# Editing an antibody against the chaperone-modulator protein CbpM

## The target and its site

The target is the chaperone-modulator protein CbpM from Providencia, and the binder is an antibody Fv made of a VH and a VL chain. All structures and binding effects described here come from computation, not from experiment.

Target sequence: MEQFAPLTIVDFCVHTGLIEDELYEIVGLGIVQPIEMNNQWLFDEQSIIIVKRAVRLYHELEIDWPGIAMAINLLDQNEILRRENEILRLQLGRFID

Starting design: VH: EVQLLESGGGLVQPGGSLRLSCAASGFTISSINMNWVRQAPGKGLEWVSSINSRRGRIYYADSVKGRFTISRDNSKNTLYLQMNSLRAEDTAVYYCAGLLISEKAGVWGQGTTVTVSS VL: DIQMTQSPSSLSASVGDRVTITCRSSQRIIRRLNWYQQKPGKAPKLLIFVASLLGSGVPSRFRGSGSETDFTLTISGLQPEDSATYYCQQWGLGIQTFGGGTKVEIK

Computed backbone of the complex, before any changes:
Amino acid sequence: MEQFAPLTIVDFCVHTGLIEDELYEIVGLGIVQPIEMNNQWLFDEQSIIIVKRAVRLYHELEIDWPGIAMAINLLDQNEILRRENEILRLQLGRFID
Amino acid sequence: EVQLLESGGGLVQPGGSLRLSCAASGFTISSINMNWVRQAPGKGLEWVSSINSRRGRIYYADSVKGRFTISRDNSKNTLYLQMNSLRAEDTAVYYCAGLLISEKAGVWGQGTTVTVSS
Amino acid sequence: DIQMTQSPSSLSASVGDRVTITCRSSQRIIRRLNWYQQKPGKAPKLLIFVASLLGSGVPSRFRGSGSETDFTLTISGLQPEDSATYYCQQWGLGIQTFGGGTKVEIK
Repeated sequence: MEQFAPLTIVDFCVHTGLIEDELYEIVGLGIVQPIEMNNQWLFDEQSIIIVKRAVRLYHELEIDWPGIAMAINLLDQNEILRRENEILRLQLGRFID
Repeated sequence: EVQLLESGGGLVQPGGSLRLSCAASGFTISSINMNWVRQAPGKGLEWVSSINSRRGRIYYADSVKGRFTISRDNSKNTLYLQMNSLRAEDTAVYYCAGLLISEKAGVWGQGTTVTVSS
Repeated sequence: DIQMTQSPSSLSASVGDRVTITCRSSQRIIRRLNWYQQKPGKAPKLLIFVASLLGSGVPSRFRGSGSETDFTLTISGLQPEDSATYYCQQWGLGIQTFGGGTKVEIK
């Protein structure tokens, strides 16, 4: 089975469509967590998935990266709440309205 | 080689105007976020203004909002700071600055001095 | 506005000492913090960016750590050339703020 090599900053930007200033910003905002090794940032496959979603939202919403960070956080919280609601409804055996 | 060179500083009376220039070489000025940072004599660093690389969003410190205008001319690879309604507290060395992340390097000019006095 | 409280304002230490400078933000800034070194009459020099990544050509005795609100610059094995003023800087959300600076002197 082939192993996926982590990407450098340059290769990651090519893969995701970011420019380096944007990558700097979204790491600073906590949208993506790099692997820090030998004073370098490396990015795994999970990071590509996370950042491509963020880039898509950035183009669609025409808001700045801090706004995208907030939107991602809210979307993730919403999904957590939906899953918890589904579990609770199954436990109660009826709709909760 | 990556360089920033500020110019346009000088002595000006309160209420006057001055335009600072920052010529970039060795990189494209629109490819990174660009900043003006100032330092009054004997004081610390103070951020003044920035312009973002993509979409060109502009931000100002409250102390200069409404009086200063940041801009860039990509054809001349040059950043500008138009300073109007100058006050004594604007007296400082003005730096232009940016960050080249893949180079892991800050780029700063040598600074240009603005003195506002009667 | 996010305020940056930098401490101490000055310190004096011997060659070989371990020196710690702290910077505290008034709000969560996650990792949006850089450290700069400035010598008299010179432009600032980037030391650390995004809280922990060492700038090009910066000696490994410099280390940045921390996240959220509390950040630390550590110099392990202080050298004579490290005599300077050090600034932290928060960035992001449009507005940027420098700390008040820490002057490091060699005994």

Residues are numbered sequentially along each chain, with no antibody numbering scheme. Binder residues are labelled VH or VL.

The site centres on a helical stretch of the target, running from the acidic Glu20, Asp21 and Glu22 through Tyr24 to Gly28 and Leu29. Strands contribute Glu36, Gln40 and Trp41, loops supply Gly17, Ile19, Asn39 and Asp64, and Ile9, Tyr58 and Pro66 lie in other helices. The surface thus mixes negative charge with aromatic and aliphatic patches.

Each candidate is made from the working design, the best so far, and compared with it. The starting design fills that role first.

## Candidate 1: VH arginine 54 to asparagine, VL arginine 31 to phenylalanine

With VH arginine 54 changed to asparagine and VL arginine 31 to phenylalanine, predicted binding is far down against the working design.

VH Arg54, in CDR-H2, forms a salt bridge with target Glu22, hydrogen-bonds to the Gly17 backbone and lies against Ile19. VL Arg31, in CDR-L1, pairs with target Glu36. The candidate has no reliable modelled pose, so its contacts are unknown. Removing positive charge opposite an acidic surface is a plausible cause, but the edits cannot be separated. Neither is kept.

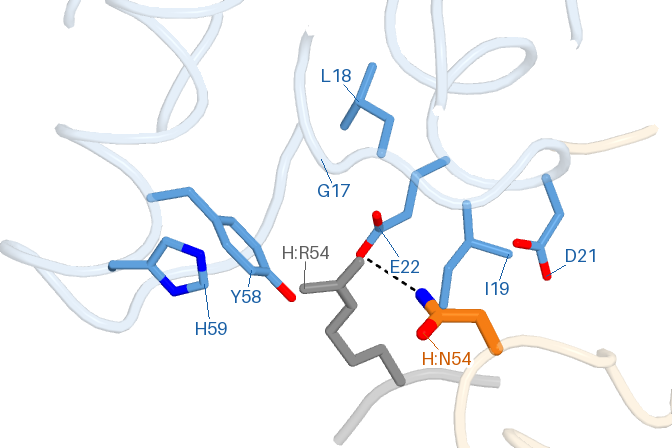
VH arginine 54 to asparagine near target Gly17, Ile19 and Glu22, with the old side chain gray, the new one orange and target residues blue. These views use one predicted model apiece and draw its polar contacts as dashes; a bond that most other predictions lack is treated as absent in the text.

## Candidate 2: VL serine 52 to threonine

Changing VL serine 52 to threonine leaves the binder about as sticky toward the target in the prediction.

This CDR-L2 serine hydrogen-bonds to target Glu36. Threonine also carries a hydroxyl and makes the same bond, while its extra methyl group finds no new contact. Serine stays.

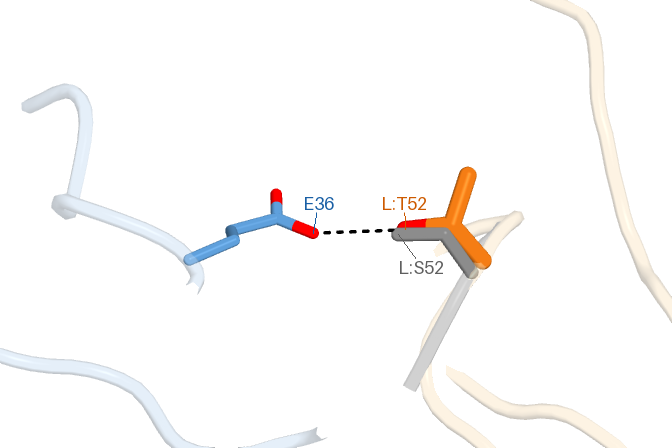
VL serine 52 to threonine beside target Glu36.

## Candidate 3: VL tryptophan 91 to valine

If VL tryptophan 91 is changed to valine, binding is expected to go down.

The CDR-L3 tryptophan spreads over target Tyr24, Glu25 and Gly28 and hydrogen-bonds to Tyr24. Valine reaches only Tyr24. Glycine has no side chain, so Gly28 leaves a flat stretch of helix that a broad ring probably covers better. Added packing from VL Arg31, Phe49 and Val50 apparently does not compensate, and tryptophan is retained.

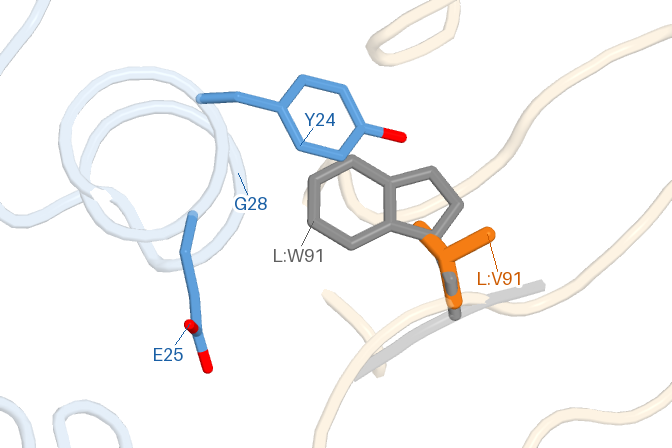
VL tryptophan 91 to valine, with target Tyr24, Glu25 and Gly28.

## Candidate 4: VH arginine 54 to leucine, VL arginine 31 to glutamine

Versus the working design, the candidate with VH arginine 54 to leucine and VL arginine 31 to glutamine is predicted to bind worse.

Leucine could in principle rest against target Ile19, and glutamine can donate hydrogen bonds, but neither can form a salt bridge with Glu22 or Glu36. Again the complex cannot be placed with confidence, and the loss cannot be assigned to either position. Both arginines remain.

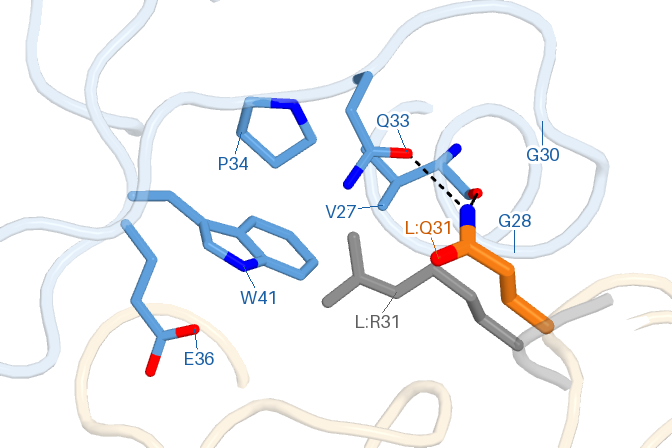
VL arginine 31 to glutamine, near target Gly28, Glu36 and Trp41.

## Candidate 5: VL arginine 31 to leucine

The computed effect of VL arginine 31 to leucine on binding is a large reduction.

Here the position is tested alone, and that is enough to leave the model without a dependable pose. Leucine is shorter than arginine and offers target Glu36 neither charge nor hydrogen bonds, which may explain the result. Losing VL Arg31 could therefore account for the earlier paired losses, leaving the importance of VH Arg54 open. The edit is dropped.

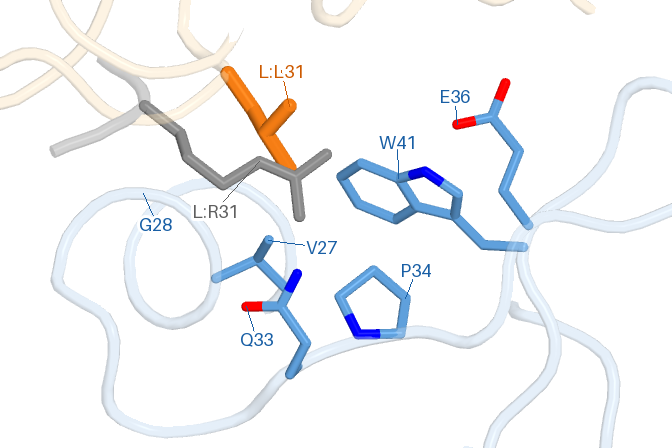
VL arginine 31 to leucine, near target Val27, Gly28 and Glu36.

## Candidate 6: VH lysine 104 to isoleucine, VL arginine 31 to glycine

VH lysine 104 to isoleucine together with VL arginine 31 to glycine sends predicted binding sharply down.

VH Lys104, in CDR-H3, hydrogen-bonds to the backbone of target Asn39, which an isoleucine side chain cannot do. Glycine removes the side chain that reaches Glu36 and may loosen CDR-L1. No trustworthy pose emerges, and since replacing VL Arg31 can be costly alone, we learn little about the lysine. Neither edit carries forward.

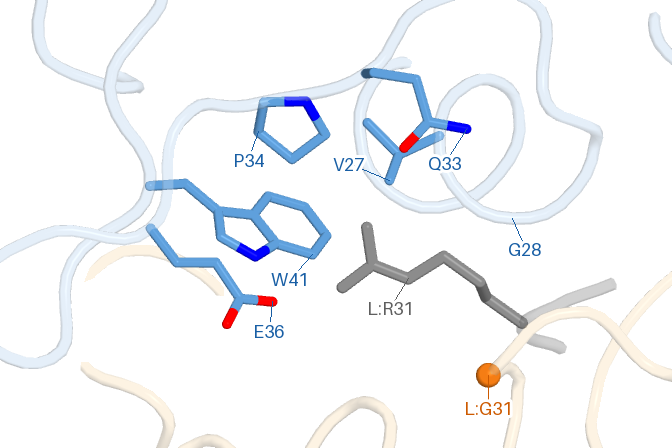
VL arginine 31 to glycine, near target Gly28, Pro34 and Glu36.

## Candidate 7: VH arginine 55 to glutamine, VL leucine 54 to isoleucine

Changing VH arginine 55 to glutamine and VL leucine 54 to isoleucine makes the modelled binder neither appreciably more nor less sticky.

VH Arg55, in CDR-H2, rests on target Tyr58 and hydrogen-bonds to its backbone. Glutamine gives up the packing but still bonds to Tyr58. In CDR-L2, VL Ile54 preserves the leucine's main-chain bond to target Asn39 and adds packing there, while VH Ile101 slips away from Glu20. This arginine has no salt bridge to lose, which may be why it seems replaceable, although opposing effects could be cancelling. The working design is unchanged.

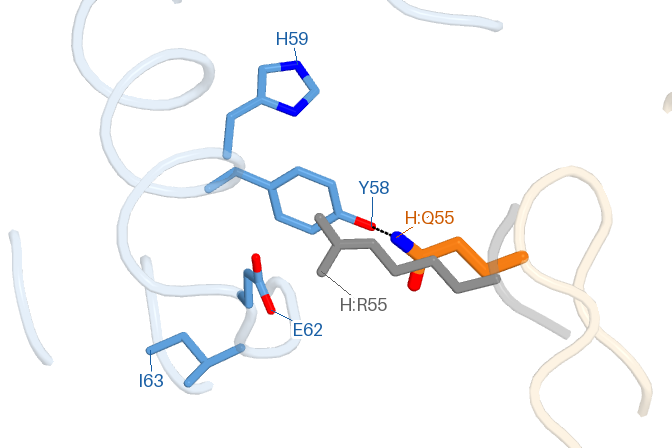
VH arginine 55 to glutamine, with target Tyr58, His59, Glu62 and Ile63.

## Candidate 8: VH isoleucine 101 to leucine, VL leucine 93 to methionine

If VH isoleucine 101 becomes leucine and VL leucine 93 becomes methionine, binding is predicted to go up.

VH Ile101, in CDR-H3, touches target Glu20 and Tyr24. Leucine keeps both and also reaches Ile9, Leu23 and Trp41. It branches one carbon farther from the backbone, which seems to let it settle into this hydrophobic pocket. In CDR-L3, VL Met93 sits on target Pro66 as leucine does. The contacts point toward VH Leu101, but neither edit is tested alone. Both enter the working design.

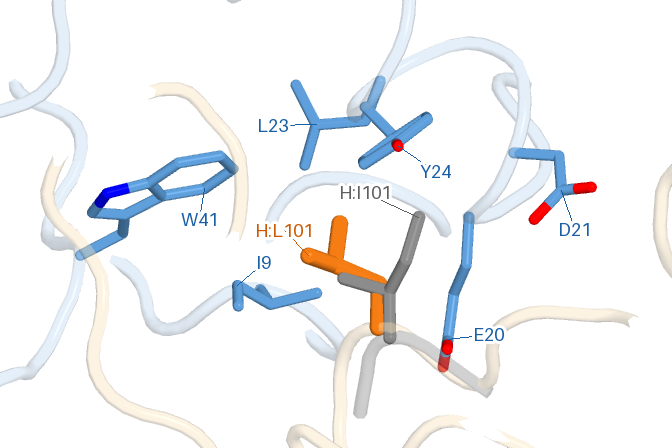
VH isoleucine 101 to leucine among target Ile9, Glu20, Leu23, Tyr24 and Trp41.

## Candidate 9: VH tyrosine 59 to phenylalanine, VL arginine 31 to serine

Against the new working design, VH tyrosine 59 to phenylalanine with VL arginine 31 to serine is computed to bind far worse.

VH Tyr59, in CDR-H2, only grazes target Asp64, and phenylalanine makes no lasting contact. VL Arg31 now packs against target Gly28 and shares a main-chain hydrogen bond with it, besides pairing with Glu36. Serine keeps only the main-chain bond. VL Ser52 also loses its bond to Glu36, while VL Leu53 moves against that residue. The arginine is the likelier source of the loss, though the pairing prevents certainty. Both edits are discarded.

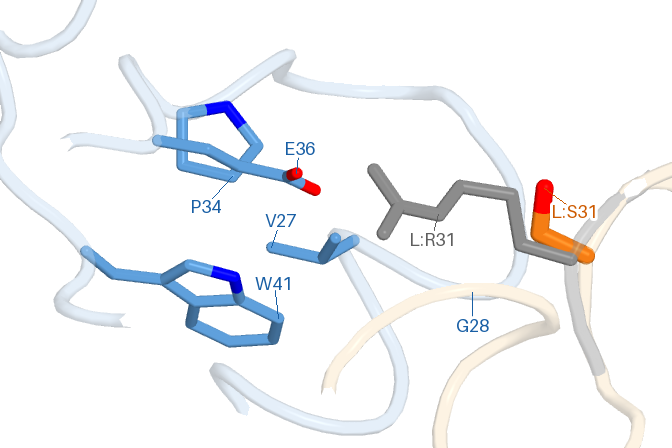
VL arginine 31 to serine, near target Gly28, Glu36 and Trp41.

## Candidate 10: VL serine 52 to lysine

The predicted effect of VL serine 52 to lysine on binding is about neutral.

Lysine replaces the hydrogen bond to target Glu36 with a salt bridge. A charge pair is not automatically a gain: shedding water and immobilizing a flexible side chain may cancel the attraction. Serine, threonine and lysine all engage Glu36 with similar results, and serine stays.

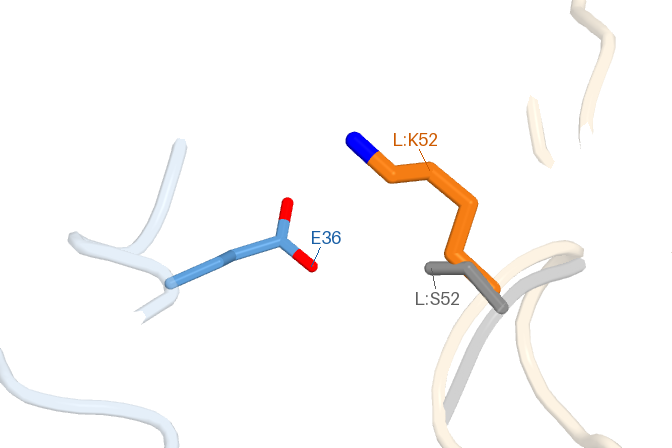
VL serine 52 to lysine beside target Glu36.

## Candidate 11: VL leucine 53 to serine

With VL leucine 53 changed to serine, predicted binding is up on the working design.

This CDR-L2 leucine lies against target Asn39 and Trp41. Serine lets go of Asn39, stays against Trp41 and hydrogen-bonds to both Glu36 and Trp41. A small hydroxyl apparently suits these polar groups better than a hydrocarbon does.

The wider interface shifts too. Framework residue VL Phe49 moves from target Tyr24 to Trp41, VH Ser53 gains a bond to Asp21, and VH Asn33 loses its main-chain bond to Asp21. VL Arg31 even loses its salt bridge to Glu36, so that bridge may not be its whole value. VL Ser53 joins the working design.

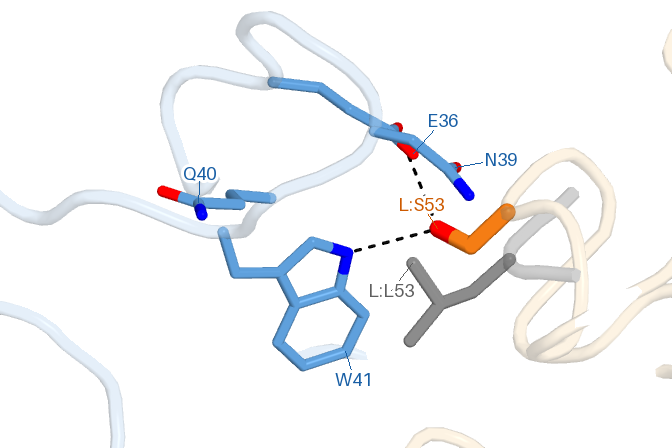
VL leucine 53 to serine, with target Glu36, Asn39, Gln40 and Trp41.

## Candidate 12: VH asparagine 33 to threonine

Changing VH asparagine 33 to threonine renders the binder stickier toward the target in the prediction.

The CDR-H1 asparagine touches target Asp21 and hydrogen-bonds to it through its side chain. Threonine bonds to Asp21 through both side chain and backbone, so its compact shape may let the loop cradle the carboxylate more closely. VL Trp91 loses its hydrogen bond to target Tyr24, which suggests that the ring matters mainly for packing. The edit is adopted.

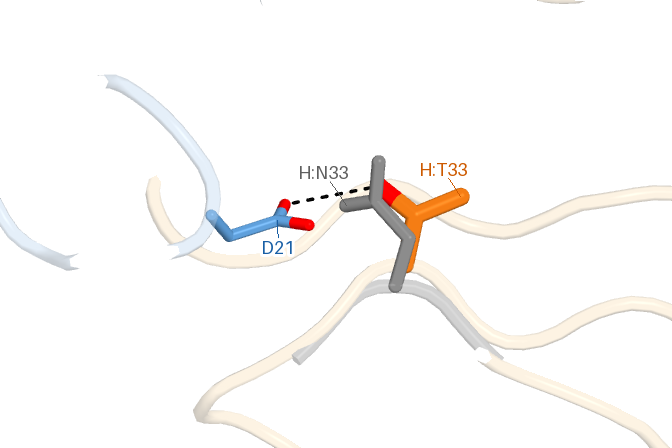
VH asparagine 33 to threonine beside target Asp21.

## Candidate 13: VH serine 53 to arginine

If VH serine 53 is changed to arginine, binding is expected to fall.

This CDR-H2 serine hydrogen-bonds to target Asp21. Arginine gives up that bond, lies across Ile19, Asp21 and Glu22, and forms a salt bridge with Glu22. Its neighbour VH Arg54 then loses its own hold on Glu22 and the Gly17 backbone. The two arginines seem to compete for one partner, so the new contacts come at the cost of established ones. Serine is retained.

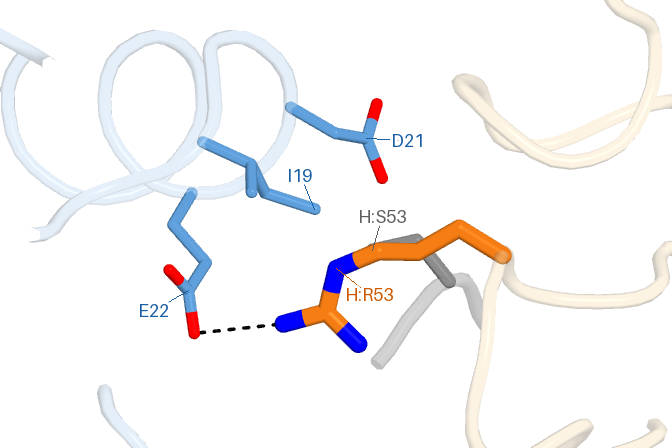
VH serine 53 to arginine, with target Ile19, Asp21 and Glu22.

## Candidate 14: VH leucine 99 to proline

Versus the working design, VH leucine 99 to proline is predicted to bind much worse.

The CDR-H3 leucine rests on target Tyr24, whereas proline touches Asp21 instead. VL Phe49 regains contact with Tyr24, but VH Ser53 no longer packs against Asp21 and VH Arg55 comes away from Tyr58. Proline restricts the backbone and lacks an amide hydrogen, so it may distort the loop and shift the binder as well as remove hydrophobic cover. Leucine stays.

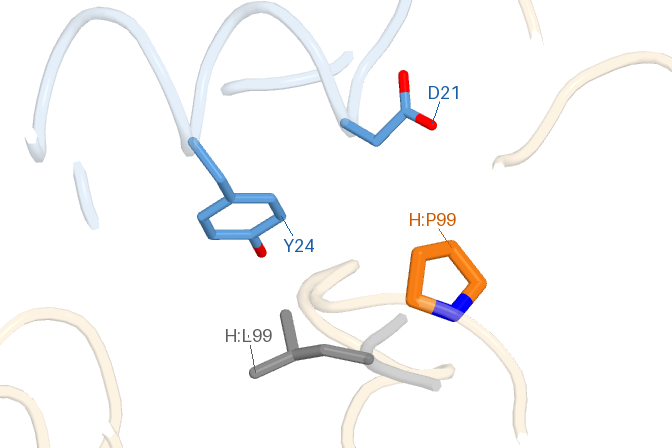
VH leucine 99 to proline, with target Asp21 and Tyr24.

## Candidate 15: VL arginine 32 to phenylalanine

The modelled effect of VL arginine 32 to phenylalanine on binding is a reduction.

This CDR-L1 arginine lies along target Gly28 and Leu29. Phenylalanine keeps both contacts and adds Glu25, and VL Leu54 picks up a main-chain bond to Asn39, but VL Trp91 loses Gly28. The rigid ring may crowd the tryptophan, and positive charge near an acidic helix is lost, though the contacts alone do not settle the cause. The edit is not kept.

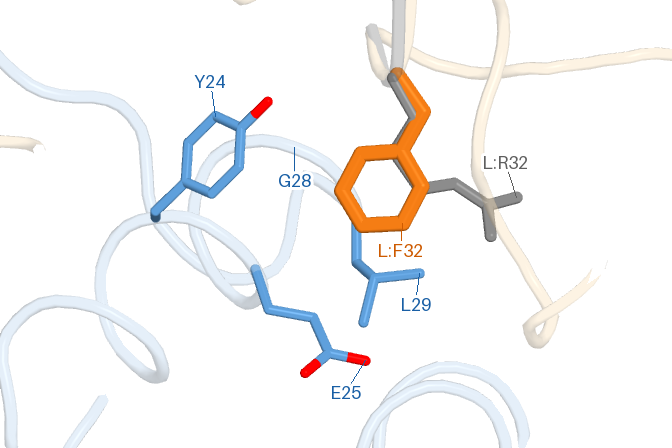
VL arginine 32 to phenylalanine, with target Tyr24, Glu25, Gly28 and Leu29.

## The final design

The best design overall is candidate 12, which carries VH asparagine 33 to threonine, VH isoleucine 101 to leucine, VL leucine 53 to serine and VL leucine 93 to methionine. Its predicted binding is far better than that of the starting design, and its interface is modelled with confidence.

Final design: VH: EVQLLESGGGLVQPGGSLRLSCAASGFTISSITMNWVRQAPGKGLEWVSSINSRRGRIYYADSVKGRFTISRDNSKNTLYLQMNSLRAEDTAVYYCAGLLLSEKAGVWGQGTTVTVSS VL: DIQMTQSPSSLSASVGDRVTITCRSSQRIIRRLNWYQQKPGKAPKLLIFVASSLGSGVPSRFRGSGSETDFTLTISGLQPEDSATYYCQQWGMGIQTFGGGTKVEIK

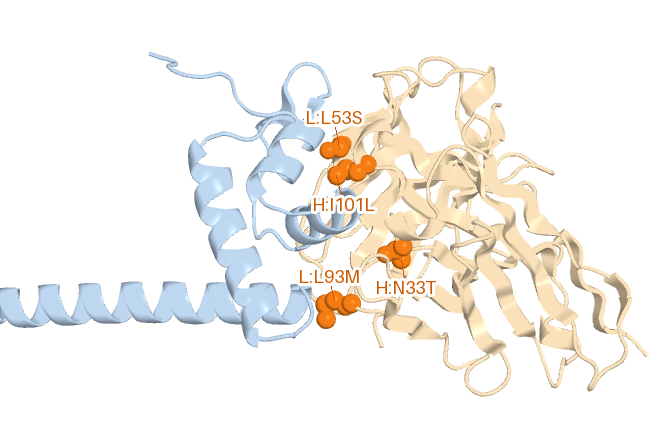
The whole final complex, with the target pale blue, the binder pale orange and the side chains that differ from the start as orange spheres.

## What CbpM wants from a binder

The predictions favor hydrophobic cover around target Tyr24: leucine at VH 99, a broad tryptophan at VL 91 extending to Gly28, and leucine at VH 101 reaching Ile9, Leu23 and Trp41. The gain from VH Leu101 is seen only alongside VL Met93, which rests on Pro66.

For the nearby acids, they favor small hydroxyl side chains. VH Thr33 and VH Ser53 hold target Asp21, VH Ser102 bonds to Glu20, and VL Ser53 links Glu36 with Trp41.

They also favor keeping arginine at VL 31 and VL 32, beside target Gly28. Every candidate lacking VL Arg31 has weaker predicted binding, even though its salt bridge is absent from the final model. VH Arg54 pairs with target Glu22 and is reasonable to keep, but it is never edited alone. VL 52 tolerates several polar side chains.

The predictions argue against proline at VH 99, valine at VL 91, phenylalanine at VL 32 and a competing arginine at VH 53. Even on this acidic target, added positive charge brings no predicted gain at either position tried, so a new contact should be weighed against what it displaces.